User: How can a small binder grip a helical surface where greasy and aromatic side chains lie among charged ones? The target is hemerythrin from Anaerosporobacter, and the binder is an 85-residue minibinder.

Target sequence: MLDFKFDWCKEMETGIPLMDSQHKELFHIGRNLEQLVICHCIGVTNKQLLDIILELREYVGYHCYHEEELMKEHNYPDIDTHKKKHAEIIQYILDIDCKKLSEEPYRILCEVKTYLQEWVFGHILIDDVAFGKYLSIHTLNN

Starting binder: MSRREYRRRRRRRVRSWRRAAKTKGGRQRREFERRVAAQSGDFDPELIELLEEILVEAFLVEPLRRRGVEDVTDDELDAYLAELQ

Here is the predicted structure of the unmutated complex.
């Protein structure tokens, strides 16, 4: 298994400025989580752990909501596929047990980091970039 | 909608839930309290408030979002809670 960092790169750009900005902010949240993992959660407080989960839940929900509304506005044919993937990550984040996180922060954050990396590559790099191309073709000039 | 506006609306929904929970009972309120208790561990009151904020999104806001309610007002939350009695 490769240990990927949450680093923004050009291949992740959808060409939709607001979506790209939201993806960068999600990466920032992932970097904050990664920093705790790198330090093996030494000295981490329960408040820091809960703040990260709260921000992750809020931002993923916000991003998925915004993306689905944009797809609906433009009658994107694959919107149902996106909604399914969005529901899956939202449910994963909602199922994170905050008591277990407090008891085993390093193990739980490692699992969350891995899940986010896999979701990012499977969703942003493929599905969201494809949506950006669709929108470019159907809403922009030659 | 901006992320700042989204966060402000989310915090408003948490306050509305807490207000409704103090004045109304029911199966949904008991289930939410059970989830809070199951995850609170030895958290002090400030951390329990943060945990409650984390859980409200899962328990209340997401079902309303799936109904297409983009801005959940206190009245809409109250109506939803009344439906679940």
């Amino acid at each position: 298994m490769l240990d990927f960092k949450f680093d923004w790169c050009k291949e992740m750009e959808t060409g939709i400025p607001l979506m790209d900005s939201q993806h960068k902010e999600l990466f920032h949240i992932g970097r904050n989580l990664e920093q705790l993992v790198i330090c093996h959660c030494i000295g981490v407080t329960n408040k820091q752990l809960l703040d990260i989960i709260l921000e992750l839940r809020e931002y993923v929900g916000y991003h998925c909501y915004h993306e689905e509304e944009l797809m609906k506005e433009h009658n994107y044919p694959d919107i149902d596929t996106h909604k399914k993937k969005h529901a899956e990550i939202i449910q994963y984040i909602l199922d994170i047990d905050c008591k277990k996180l407090s008891e085993e922060p390093y193990r739980i954050l490692c699992e969350v980091k891995t899940y986010l990396q896999e979701w990012v590559f499977g969703h942003i790099l493929i599905d969201d970039v494809a949506f950006g191309k669709y929108l470019s073709i159907h809403t922009l000039n030659n | 909608m901006s992320r700042r506006e989204y966060r402000r609306r989310r915090r408003r929904r948490v306050r509305s839930w807490r207000r409704a929970a103090k004045t109304k009972g029911g199966r949904q309120r008991r289930e939410f309290e059970r989830r809070v208790a199951a995850q609170s561990g030895d958290f002090d009151p400030e951390l329990i408030e943060l945990l409650e904020e984390i859980l409200v999104e899962a328990f209340l806001v997401e079902p309303l979002r799936r109904r297409g309610v983009e801005d959940v007002t206190d009245d809409e939350l109250d109506a939803y809670l009344a439906e679940l009695q």

Expert: It has to cover nonpolar patches while giving nearby charges suitable partners. Initially, the binder's first helix faces the target's Glu58 and Tyr62, and its third faces the target's Leu50, Leu54 and Cys98. All structures and outcomes here are computed predictions, not measurements.

User: What do Leu51Lys and Ile54Arg do in the binder's third helix?

Expert: The predicted effect is strongly negative. Leu51 originally touches the target's Cys98, while Ile54 nestles among its Leu50, Ile53 and Leu54. The variant has no reliable placement, perhaps because charges suit this greasy patch poorly, though neither swap is isolated.

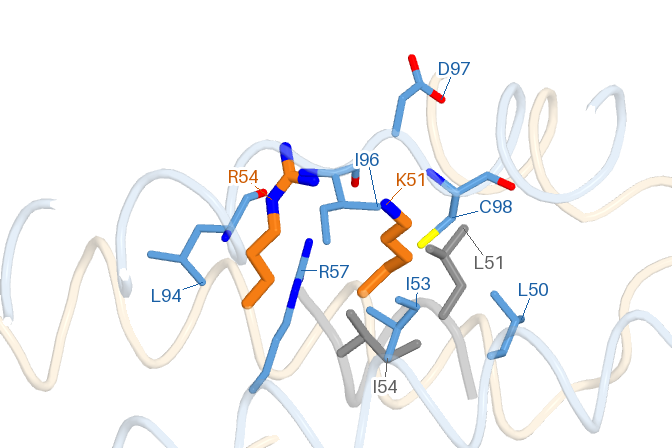
Leu51Lys and Ile54Arg are overlaid on the earlier pose near target Leu50, Ile53 and Cys98, with old side chains gray, new ones orange and target residues blue. These views use one predicted model apiece and draw its polar contacts as dashes; the discussion ignores those that don't recur across predictions.

User: What about Ser2Val with Leu51Tyr?

Expert: This pair also has a large negative predicted effect. Ser2 only grazes the target's Tyr62, whereas Leu51 rests against its Cys98. No dependable pose emerges. Tyrosine may be too bulky there, but Ser2Val could contribute.

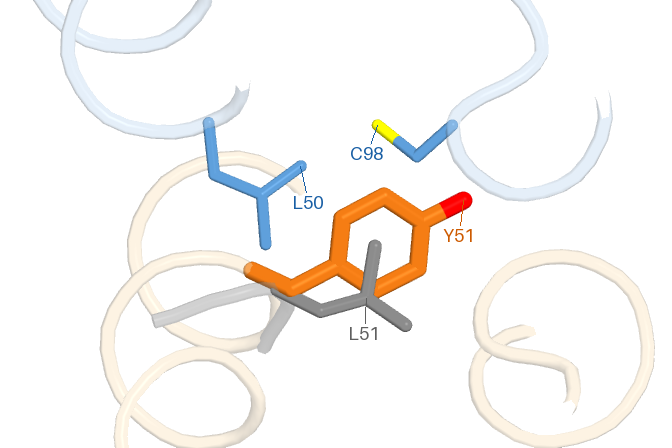
Leu51Tyr is overlaid on the earlier pose beside target Leu50 and Cys98.

User: And Tyr6Lys, in the first helix?

Expert: The predicted effect is sharply negative. Tyr6 lies against the target's Glu58 and Tyr62, and with lysine the docking becomes uncertain. A complementary charge apparently cannot replace the ring's broad surface.

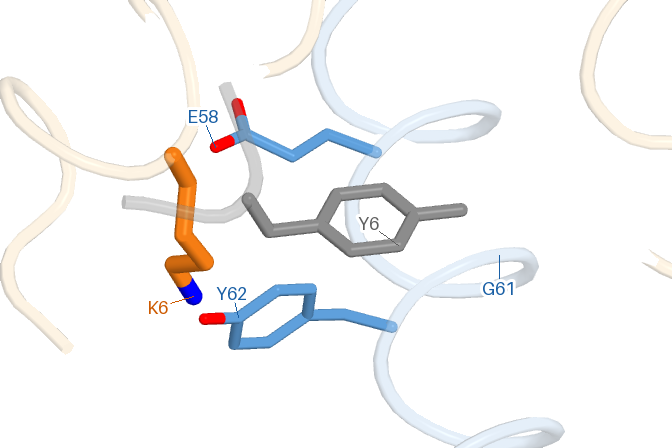
Tyr6Lys appears with target Glu58, Gly61 and Tyr62.

User: Suppose Arg3Asp, Tyr6Leu, Gln39Met and Leu50Thr come together.

Expert: Their predicted effect is heavily negative. In the starting binder, Arg3 pairs with target Glu25, Glu55 and Glu58, Tyr6 meets target Tyr62, Gln39 bonds to the target's backbone, and Leu50 touches the target's own Leu50. No convincing pose remains. Aspartate might repel those glutamates, but blame cannot be assigned.

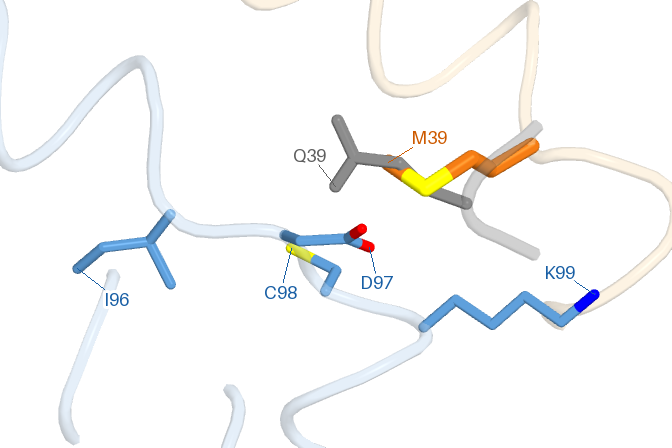
Gln39Met is shown near target Asp97, Cys98 and Lys99.

User: What does Gln39Met do alone?

Expert: Its predicted effect is strongly negative, with no trustworthy pose. Gln39, in the second helix, hydrogen-bonds to the backbone of target Cys98. Methionine lacks the side-chain amide, so it probably removes an anchor.

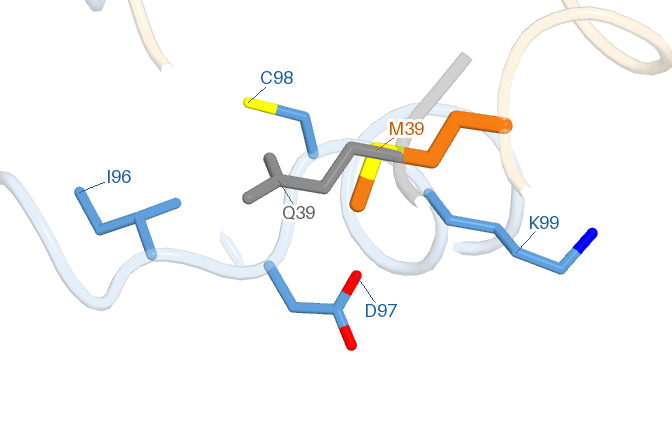
Gln39Met sits by target Ile96, Cys98 and Lys99.

User: How about Arg3Tyr, Leu47Val, Leu50Ile and Gln85Asp?

Expert: The predicted effect is positive, making this the best design so far. Tyr3 gives up arginine's salt bridges and lies against target Glu58, Tyr59 and Tyr62. Val47 keeps leucine's contacts with target Asn46 and Lys47, Ile50 reaches target Leu54 as well as Leu50, and position 85 stays off the interface. Better packing may explain the gain, though no single swap can claim it.

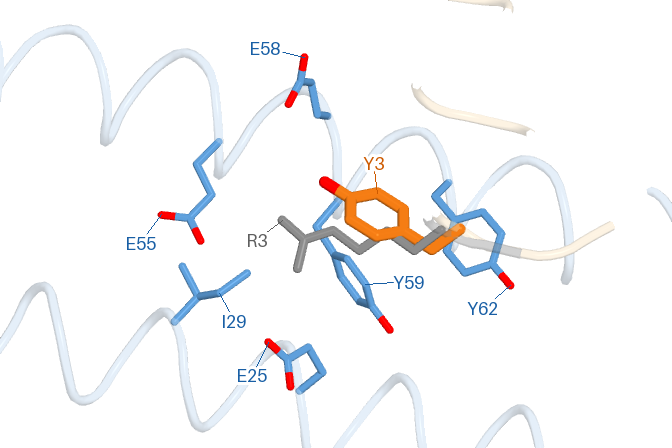
Arg3Tyr is drawn with target Glu25, Glu55, Glu58, Tyr59 and Tyr62.

User: From there, what about Tyr3Arg, Ile50Leu, Glu62Ala and Arg66Ala?

Expert: Together they have a large negative predicted effect. Arg3 regains target Glu25 but leaves Glu58, and the binder's Leu50 trades target Leu54 for Lys47. The alanines remove Glu62's salt bridge to target Arg57, its packing against target Ile90 and Leu94, and Arg66's hydrogen bond to target Gln91. Any of these losses could matter.

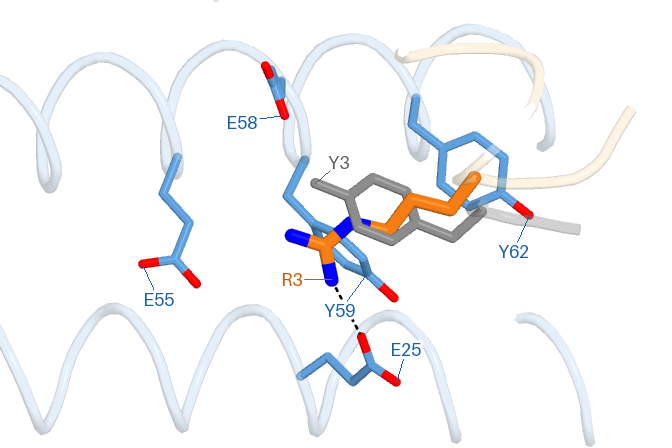
Tyr3Arg is shown among target Glu25, Glu58, Tyr59 and Tyr62.

User: And Leu81Ala, in the fourth helix?

Expert: The predicted effect is neutral. Neither residue makes lasting contact with the target, and the best design so far keeps leucine.

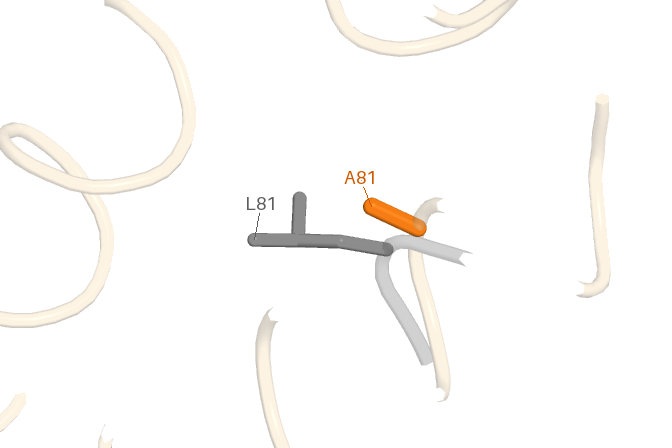
Leu81Ala has no target residue close enough to draw.

User: What happens with Glu53Gly?

Expert: A strongly negative effect is predicted. Glu53 leans on target Leu54, while glycine makes no stable contact. The binder's Val47 also loses target Asn46, and its Ile54 loses target Leu50. Glycine may loosen the third helix as well as removing surface.

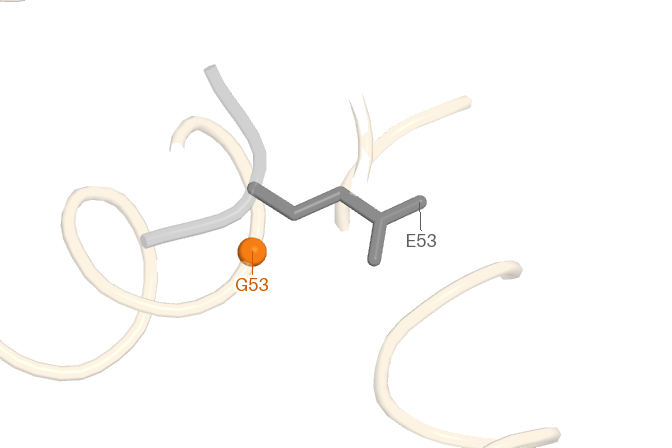
Glu53Gly is shown with the old binder overlaid on the new pose and no target residue near enough to draw.

User: What about Ser2Thr with Glu83Thr?

Expert: The predicted effect is positive, and both carry forward. Position 2 still only brushes target Tyr62, and position 83 stays off the interface, so their own contacts don't explain it. Elsewhere, the binder's Arg65 gains a hydrogen bond to target Gln91, and its Asp71 a salt bridge to target Lys83.

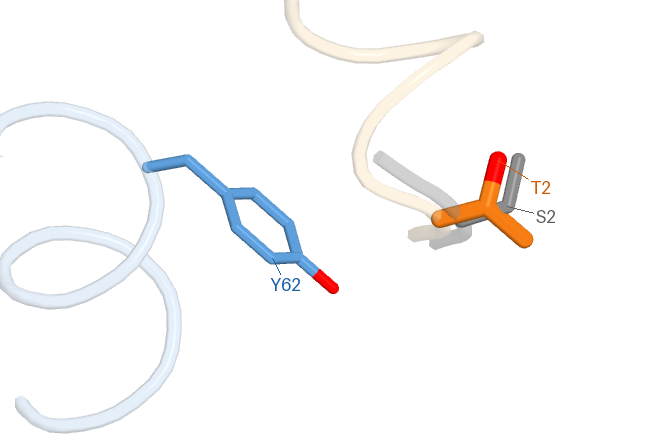
Ser2Thr appears beside target Tyr62.

User: And Val61Arg, in the third helix?

Expert: Its predicted effect is positive, giving a new best design so far. Valine has no lasting target contact, but arginine lies along target Leu94 and hydrogen-bonds to target Gln91, while the binder's Arg65 loses its bond there. A long chain with a polar tip seems to suit these mixed neighbors.

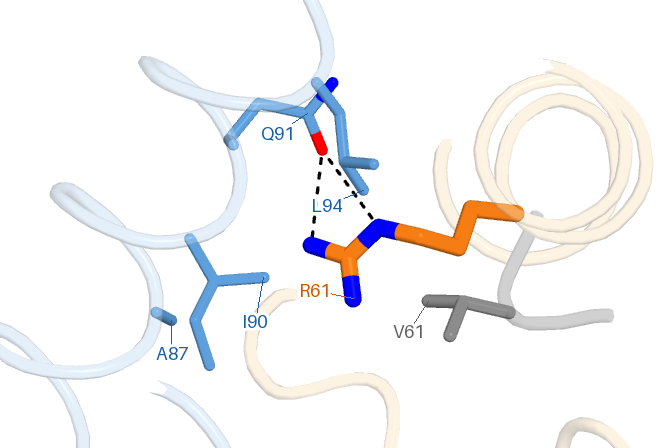
Val61Arg is drawn with target Ala87, Ile90, Gln91 and Leu94.

User: What does Arg65Met do nearby?

Expert: The predicted effect is negligible, so arginine stays. Arg65 rests against target Gln91, which methionine only skims, suggesting that this contact adds little.

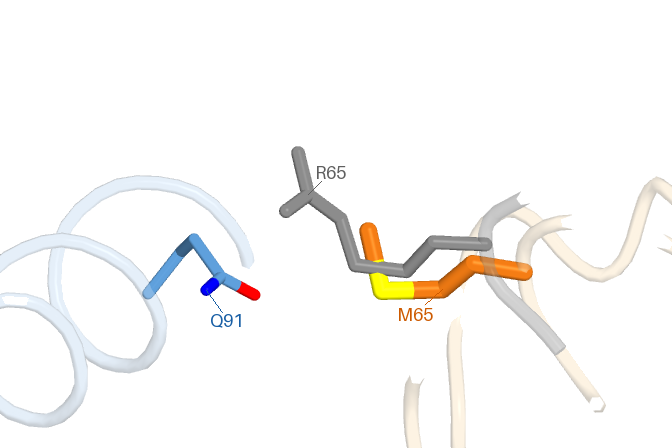
Arg65Met is shown next to target Gln91.

User: And Thr23Ser, in the first helix?

Expert: Neutral is the prediction. Neither side chain engages the target, and threonine is retained.

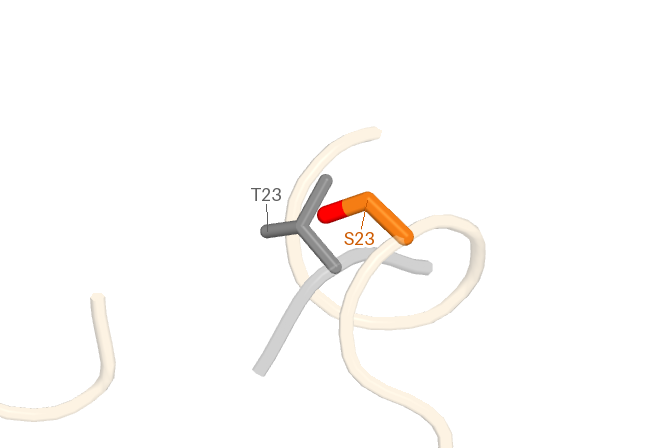
Thr23Ser has no target residue within drawing range.

User: How does Arg9Glu fare?

Expert: The predicted effect is about nil, and the swap is not kept. Some neighboring contacts rearrange, but neither residue holds the target, which may explain why reversing the charge is tolerated.

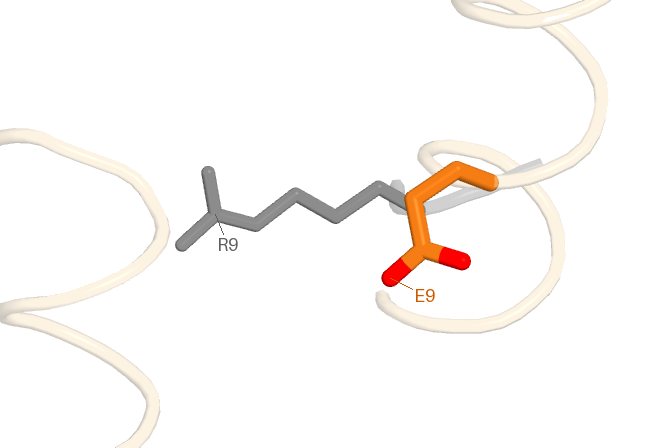
Arg9Glu is shown with no target residue close enough to include.

User: What about Arg10His, next door?

Expert: Here the predicted effect is strongly negative. Arg10 lies against target Arg57 and forms a salt bridge with target Glu58. Histidine yields no credible pose, probably because it is too short and too weakly charged to keep that pairing.

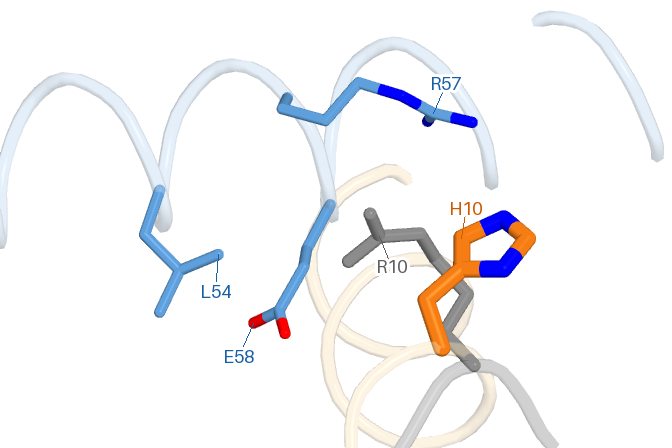
Arg10His is overlaid on the earlier pose near target Leu54, Arg57 and Glu58.

User: And Lys24Arg with Arg66Ala?

Expert: Their predicted effect is neutral, and neither is adopted. Neither position holds the target before or after. Arg66 has already lost its bond to target Gln91, so this doesn't settle its role in the earlier variant.

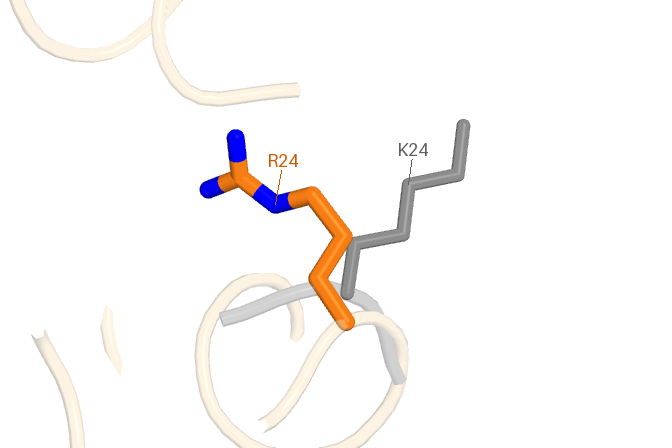
Lys24Arg appears without any target residue near enough to draw.

User: What about Tyr3Leu, Glu46Asp, Glu57Leu and Arg61Tyr?

Expert: The predicted effect is large and negative. The pose shifts, and Leu3 keeps target Tyr59 and Tyr62 but loses Glu58. Asp46 only grazes target Lys47, which glutamate rests against. Leu57 forfeits the salt bridge to target Arg57, and Tyr61 loses target Gln91 and Leu94. The individual costs cannot be separated.

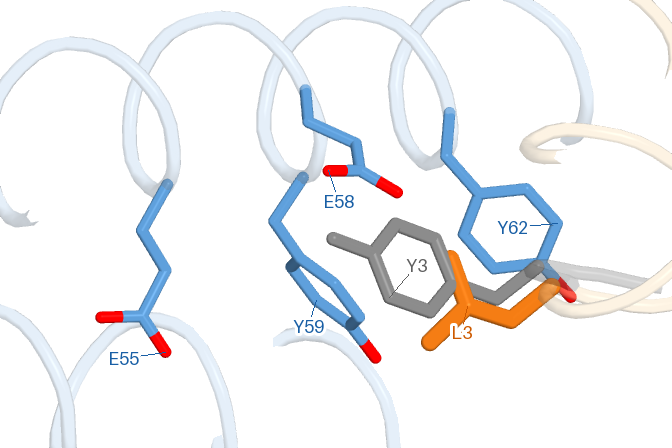
Tyr3Leu is shown with target Glu55, Glu58, Tyr59 and Tyr62.

User: Which design is best overall?

Expert: The one carrying Ser2Thr, Arg3Tyr, Leu47Val, Leu50Ile, Val61Arg, Glu83Thr and Gln85Asp. It is predicted to be far better than the start, with a confidently modelled interface.

Final binder: MTYREYRRRRRRRVRSWRRAAKTKGGRQRREFERRVAAQSGDFDPEVIEILEEILVEAFLREPLRRRGVEDVTDDELDAYLATLD

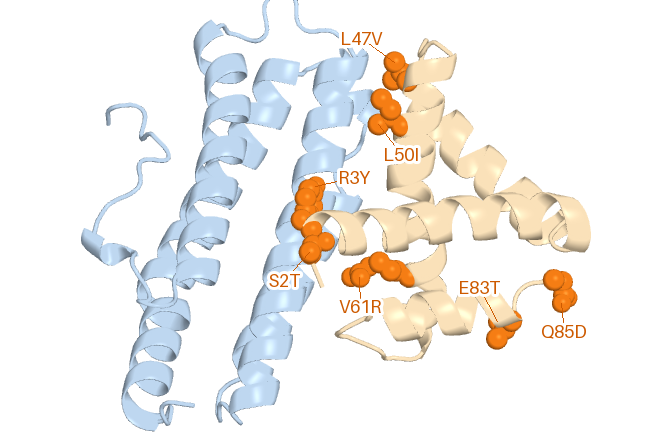
The final complex shows the target in pale blue, the binder in pale orange, and side chains that differ from the start as orange spheres.

User: What does this target want from a binder?

Expert: The predictions favor an aromatic ring at binder position 6 against target Tyr62, arginine at 10 for target Glu58, and glutamine at 39 for the backbone of target Cys98. They also favor arginine at 61, spanning target Leu94 and Gln91, and a helix-friendly side chain at 53 against target Leu54.

Combined swaps give less certain support for tyrosine at binder position 3, aliphatic residues at 47, 50, 51 and 54 along the patch around target Leu50, and glutamate at 57 opposite target Arg57. The predictions argue against charge or extra bulk in that greasy patch, glycine at 53, and replacing the polar anchors with side chains unable to make the same bonds.